Side-chain substitutions in a minibinder against RelE

The target is the translation repressor RelE from Pseudomonadota: MRLRWTADAVRDRDAIYDYVEARSPRAAIRLDTLFSQRAADLSRLPAMGRPGRVPGTRELIAHRNYILVYDLTDTDVRILRLLHAARLWPPQERR

The starting binder is: MSERRLREKIERAKRRIAAAFNNADEELQEISPGASEEARRRRVKRAELRVVFAIEDSIEDILSD

This is the structural model for those sequences.
Amino acid sequence: MRLRWTADAVRDRDAIYDYVEARSPRAAIRLDTLFSQRAADLSRLPAMGRPGRVPGTRELIAHRNYILVYDLTDTDVRILRLLHAARLWPPQERR
Amino acid sequence: MSERRLREKIERAKRRIAAAFNNADEELQEISPGASEEARRRRVKRAELRVVFAIEDSIEDILSD
């Protein structure tokens, strides 16, 4: 299937990169490469994730601290968000 | 170090470096024609680091026992 990153997902990915890069450029590149690899795995095997917390979405644990949130169309795997595992999802006023 | 272990390290290095070059190419292809100079420098620097770190990591892996 065709792999696409939404604008929100690109912003998430860049924000994670910047956060990690400030501590270690090497770690930032290594982690970002892993995200790219896991997303590419989804284009080959779209069902490898689990049903997501938001109906209509799926989730893949890309790293022990990061989750890819995605959905499927007839032709595309769409990466919707890339989230730190401790962050609230979907967004809520509670925390 | 055994022959089998070195062969494994070489194959791992080949895959890592090839992926790094592909990722660097993709990073550069995503630079929009209208991107700010800062946005361009950021993309160029990330692309450079992808290649440099993959090569350094591969050398370190091969030299480790």

All structures and binding effects here, however plausible, are computed predictions rather than measurements.

Problem: Claim: the variant with R to V at position 42 and L to I at position 49 is predicted to bind better than the reference, meaning the best design so far, initially the starting binder. Agree or disagree?

Solution: Disagree; it is predicted to bind far worse. In the reference, binder R42 forms a salt bridge with target D18 and a hydrogen bond to the backbone of target D14, while binder L49 rests against target I29. Valine cannot make those polar contacts, but the variant has no reliable modelled placement, and neither substitution can be blamed alone.

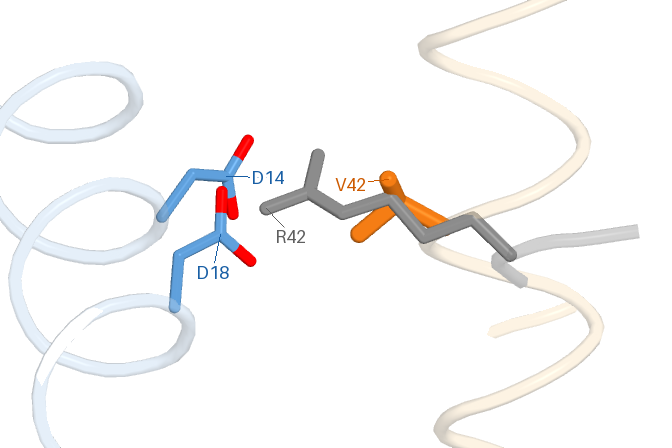
R to V at position 42 near target D14 and D18, with the old side chain gray, the new one orange and target residues blue. These views use one predicted model apiece and draw its polar contacts as dashes; the description keeps to bonds found in a majority of the models.

Problem: True or false: L to Y at position 49 with D to G at position 57 weakens predicted binding.

Solution: True, predicted binding becomes weaker. The variant's position on RelE is uncertain. Tyrosine may fit less well against target I29, while glycine gives up binder D57's salt bridge with target R26 and may loosen the helix.

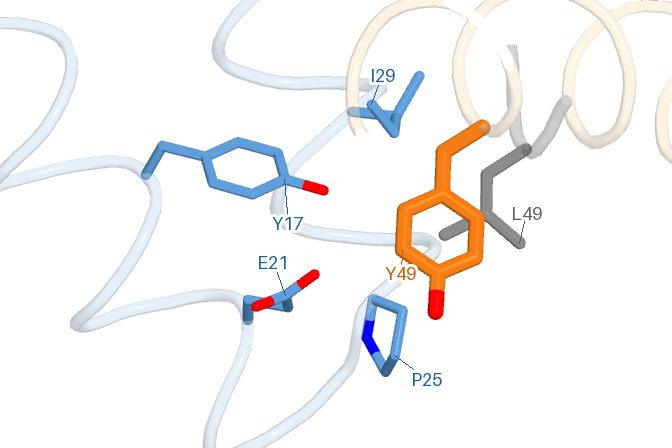
L to Y at position 49, with target Y17, E21, P25 and I29.

Problem: Would ordering R to K at position 42 with F to Q at position 53 give me a better predicted binder than I have now?

Solution: No, a far worse one is predicted, with no dependable bound structure. Binder F53 normally lies against target P25, R26 and I29, a surface that polar glutamine probably covers poorly. Lysine keeps the charge at 42 but offers fewer hydrogen bonds.

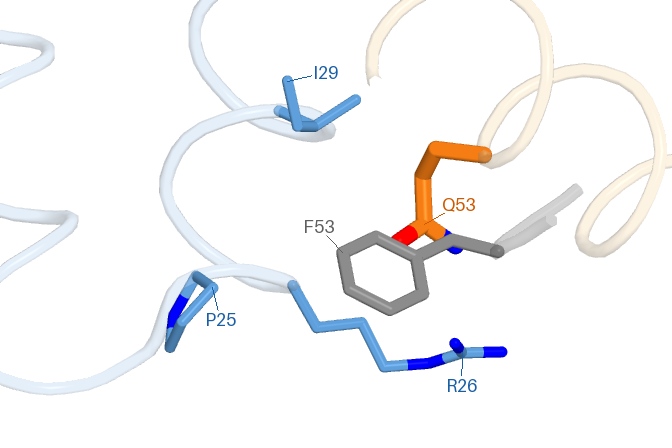
F to Q at position 53, with target P25, R26 and I29.

Problem: Comment on whether F to P at position 53 with E to Q at position 56 favours or disfavours predicted binding.

Solution: It strongly disfavours predicted binding. The complex is unresolved, but proline removes the aromatic ring and probably distorts the binder's second helix, while neutral glutamine cannot keep binder E56's salt bridge with target R26.

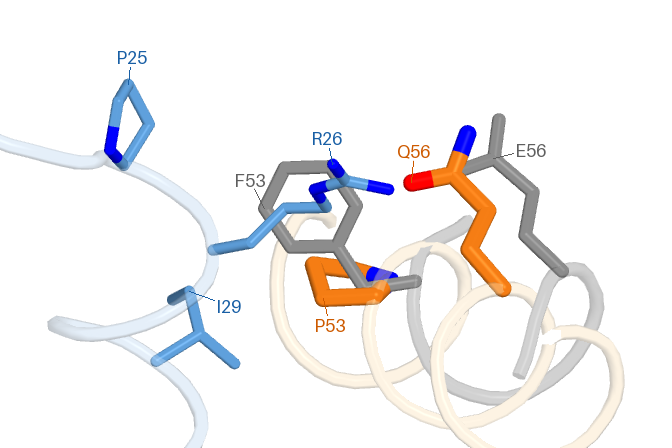
F to P at position 53 and E to Q at position 56, with target P25, R26 and I29.

Problem: Characterise the effect of R to Y at position 42 with F to E at position 53 on predicted binding.

Solution: Unfavourable: predicted binding suffers greatly, and no trustworthy arrangement emerges. The binder loses both a positive charge near target D18 and a ring against target I29; either could matter.

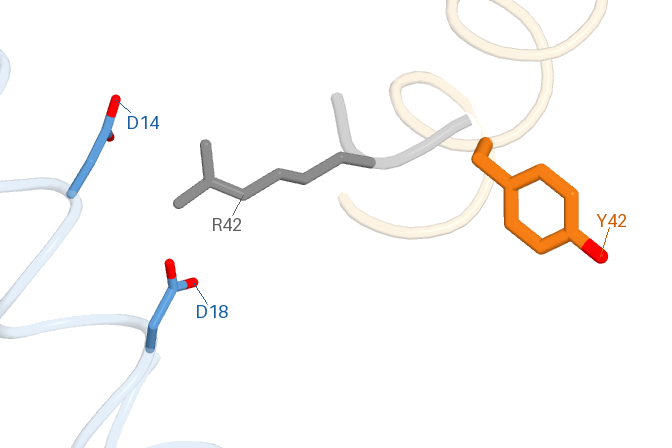
R to Y at position 42, overlaid on the reference pose near target D14 and D18.

Problem: What consequence does F to E at position 53 with E to D at position 56 have for predicted binding?

Solution: Predicted binding becomes much weaker. The new contacts cannot be read reliably, but an acid near target R26 seems a poor replacement for phenylalanine's packing, and the shorter aspartate may struggle to reach that arginine.

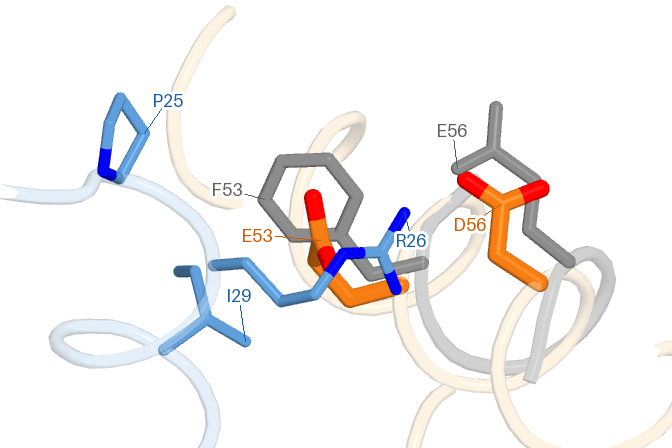
F to E at position 53 and E to D at position 56, overlaid on the reference pose near target P25, R26 and I29.

Problem: Claim: the variant with R to K at position 5 and K to H at position 14 is a better predicted binder than the reference. Agree or disagree?

Solution: Disagree; it is predicted to be about equal, so the reference stays. Both positions lie in the binder's first helix and make no lasting target contact before or after. Binder R46 loses its salt bridge with target D32 at little apparent cost.

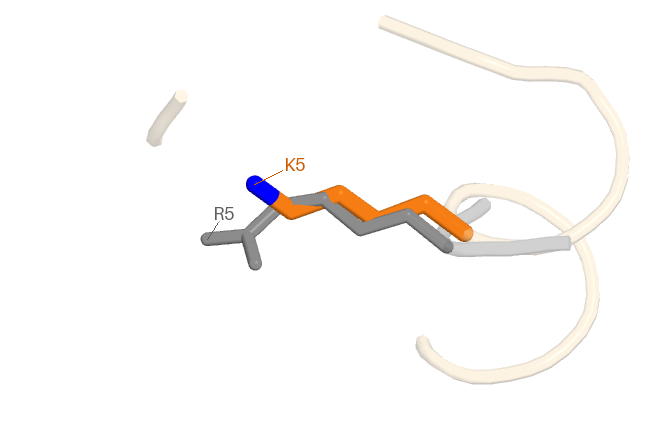
R to K at position 5, with the old binder overlaid on the new pose and no target residue nearby.

Problem: True or false: E to M at position 30 with R to K at position 43 weakens predicted binding.

Solution: False, predicted binding strengthens, and this becomes the reference. Binder M30 packs against target W5, where glutamate had no steady contact, and binder K43 forms a salt bridge with target D14, which arginine only grazed. Either gain may help offset the salt bridges lost from binder R42 and R46 to target D18 and D32.

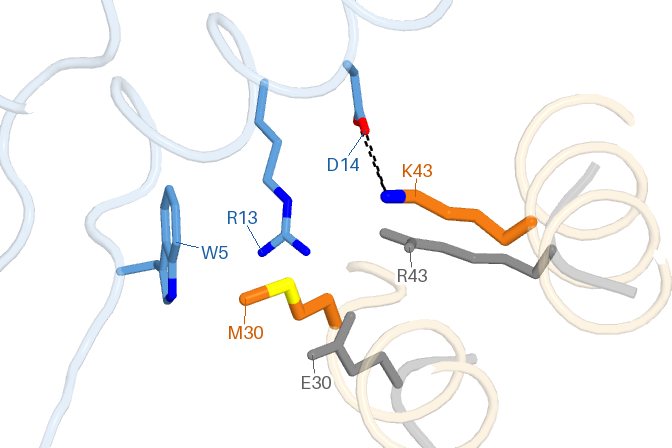
R to K at position 43 and E to M at position 30, with target W5, R13 and D14.

Problem: Would ordering A to N at position 19 with R to H at position 50 give me a better predicted binder?

Solution: Yes, a better one is predicted, and both substitutions are kept. Binder R50 paired with target D32 but sat near the like charge of target R13. Histidine probably eases that repulsion while packing against target I29, D32 and T33 and hydrogen bonding to the last two. Binder N19 merely brushes target T33 and Q37, and binder N23 gains hydrogen bonds to target T33 and S36. This step does not separate the contributions.

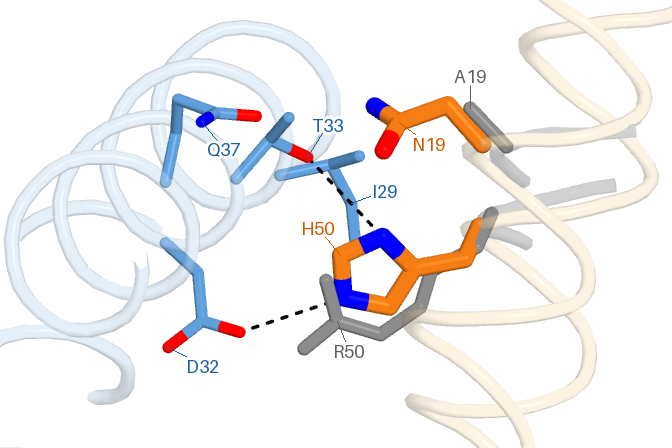
R to H at position 50 and A to N at position 19, with target I29, D32, T33 and Q37.

Problem: Comment on whether K to Y at position 43 with I to L at position 62 favours or disfavours predicted binding.

Solution: It disfavours predicted binding. Tyrosine trades the salt bridge with target D14 for a hydrogen bond and packing, probably a poorer match, while binder position 62 stays out of contact. Binder N23, E26 and M30 also lose contacts with target T33, R13 and W5, respectively.

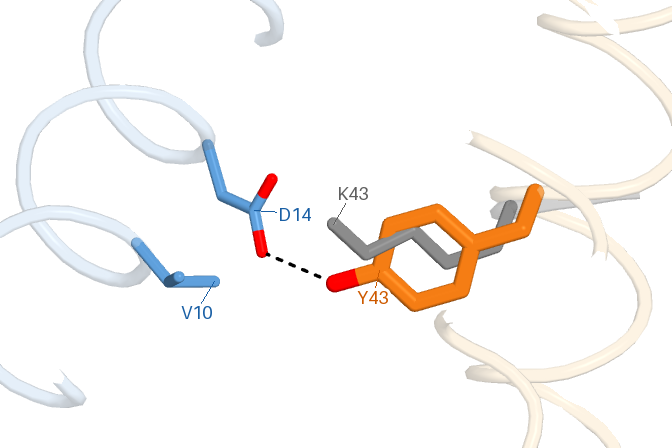
K to Y at position 43, with target V10 and D14.

Problem: Characterise the effect of E to Q at position 26 with M to W at position 30 on predicted binding.

Solution: Favourable: predicted binding improves, giving a new reference. Methionine reached only target W5, whereas tryptophan's broad ring spans W5, V10 and R13. Binder Q26 gives up glutamate's salt bridge with target R13 and hydrogen bond to target S36, and binder N23 loses its bond to target T33.

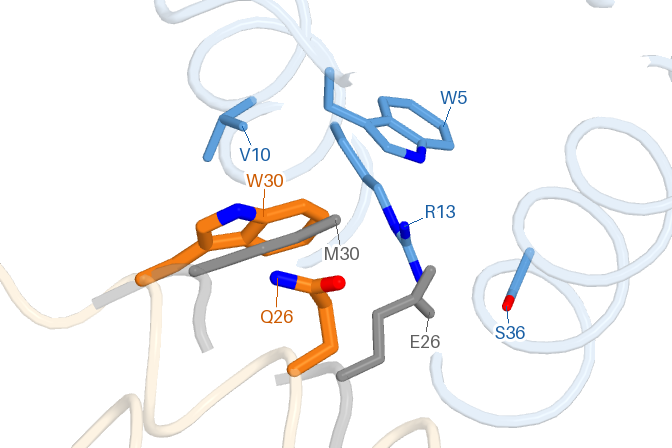
M to W at position 30 and E to Q at position 26, with target W5, V10, R13 and S36.

Problem: What consequence does W to M at position 30 have for predicted binding?

Solution: Predicted binding becomes far weaker. Methionine still meets target W5 and V10 but no longer packs against R13, although binder Q26 gains a hydrogen bond to that arginine. This lone substitution suggests that the ring's wider coverage matters greatly.

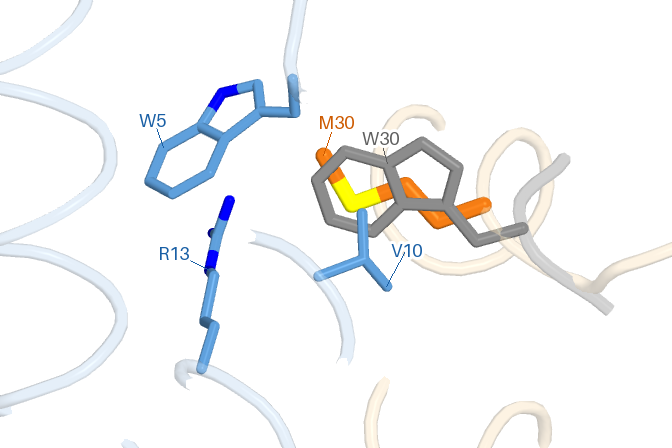
W to M at position 30, with target W5, V10 and R13.

Problem: Claim: the variant with W to E at position 30 and K to R at position 43 is a better predicted binder than the reference. Agree or disagree?

Solution: Disagree; it is predicted to bind far worse. Glutamate only skims target V10, while binder R43 retains the salt bridge with target D14, so lost ring packing is the likelier cause. Binder R46 also exchanges a salt bridge with target D32 for one with D18.

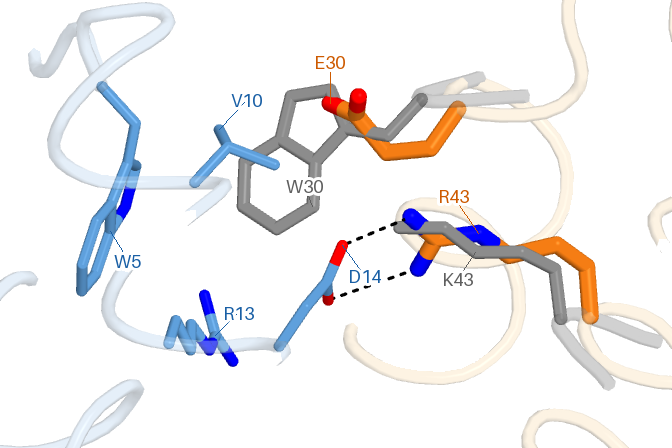
W to E at position 30 and K to R at position 43, with target W5, V10, R13 and D14.

Problem: True or false: Q to E at position 26 weakens predicted binding.

Solution: True, predicted binding weakens. Glutamate gains a salt bridge with target R13 where glutamine had no steady contact, so the contacts do not explain the result.

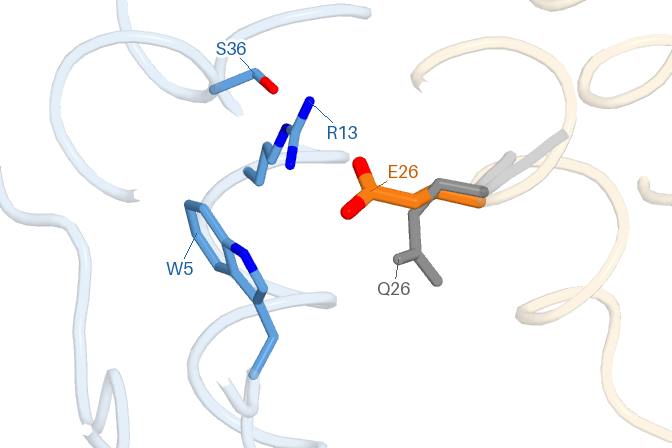
Q to E at position 26, with target W5, R13 and S36.

Problem: Would ordering N to H at position 19 with K to S at position 43 give me a better predicted binder?

Solution: No, a far worse one is predicted, and it cannot be placed with confidence. Serine cannot keep lysine's salt bridge with target D14, and the bulkier histidine may crowd the spot where binder N19 lightly touches target Q37.

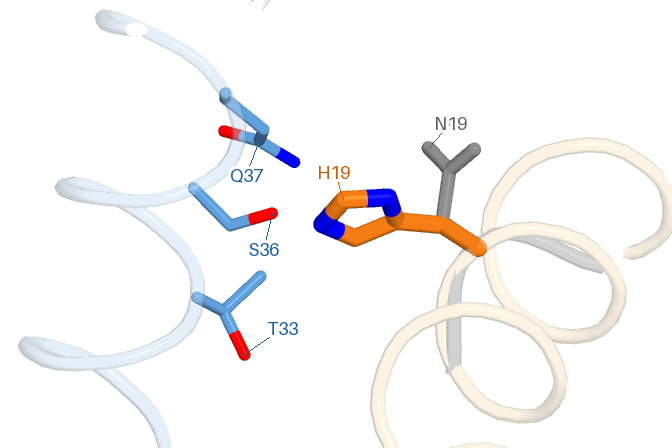
N to H at position 19, overlaid on the reference pose near target T33, S36 and Q37.

Problem: Comment on whether E to R at position 56 favours or disfavours predicted binding.

Solution: It disfavours predicted binding. The salt bridge with target R26 gives way to a glancing contact between two positive side chains. Binder E60 pairs with that arginine instead, apparently without making up the loss.

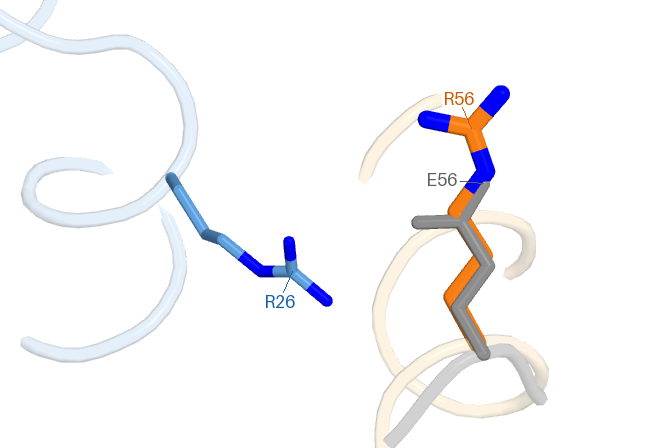
E to R at position 56, with target R26.

Problem: Characterise the effect of E to V at position 27 on predicted binding.

Solution: Favourable: predicted binding improves, and the substitution is kept. Binder E27 held a negative charge close to target D14 and D32. Valine hardly touches target D32, so relief of repulsion is the likely benefit. Binder Q26 also gains a hydrogen bond to target R13.

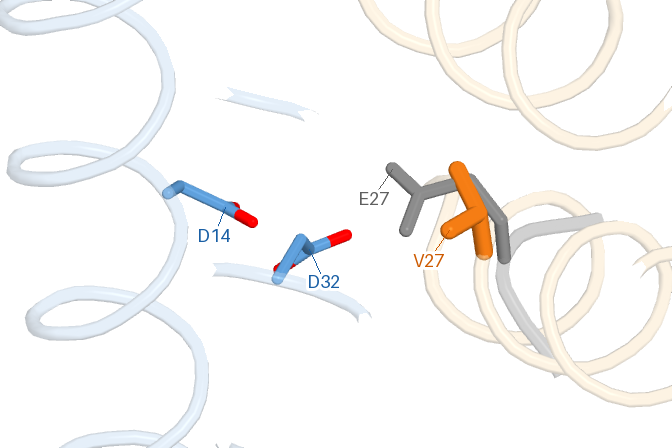
E to V at position 27, with target D14 and D32.

Problem: What consequence does R to Y at position 42 with K to L at position 43 have for predicted binding?

Solution: Predicted binding becomes much weaker. Tyrosine lies against target Y17 and D18 and hydrogen bonds to the latter, while leucine finds no steady partner. Losing both salt bridges, with target D18 and D14, probably outweighs the new packing.

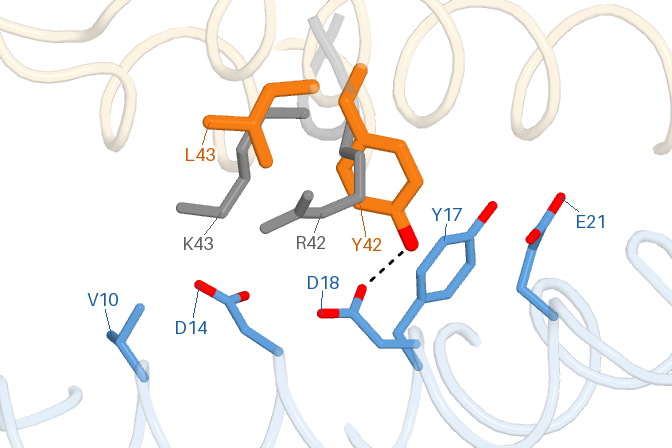
R to Y at position 42 and K to L at position 43, with target D14, Y17 and D18 among the residues drawn.

The best design carries N19, Q26, V27, W30, K43 and H50 and is predicted to bind far better than the start, with a confidently modelled interface: MSERRLREKIERAKRRIANAFNNADQVLQWISPGASEEARRRKVKRAELHVVFAIEDSIEDILSD

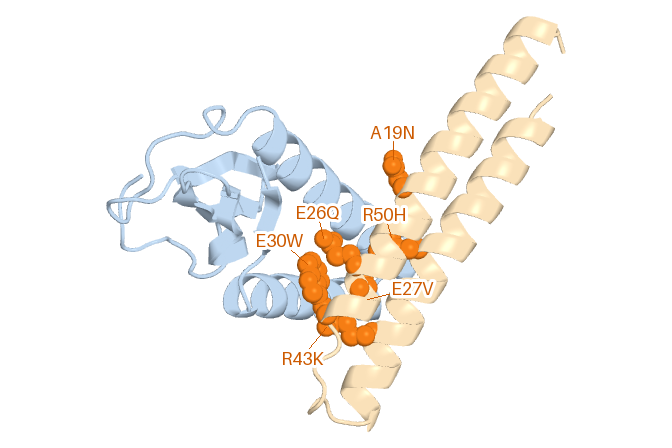
The final complex, with the target pale blue, the binder pale orange and side chains that differ from the start as orange spheres.

On the binder's first helix, the predictions favour tryptophan at 30 across target W5, V10 and R13, neutral glutamine at 26, and uncharged valine at 27 near target D14 and D32. Single substitutions support each choice. Binder N23 adds a hydrogen bond to target S36.

On the second helix, they favour positive side chains at 42, 43 and 46 facing target D14, D18 and D32, leucine at 49, histidine at 50 and phenylalanine at 53 around target I29, and acids at 56 and 57 facing target R26. Only position 56 is tested alone; the others rest on paired substitutions or modelled contacts. The predictions argue against acids at 26, 27 or 30, a positive charge at 56, neutralising 42 and 43, and giving up the rings at 30 and 53.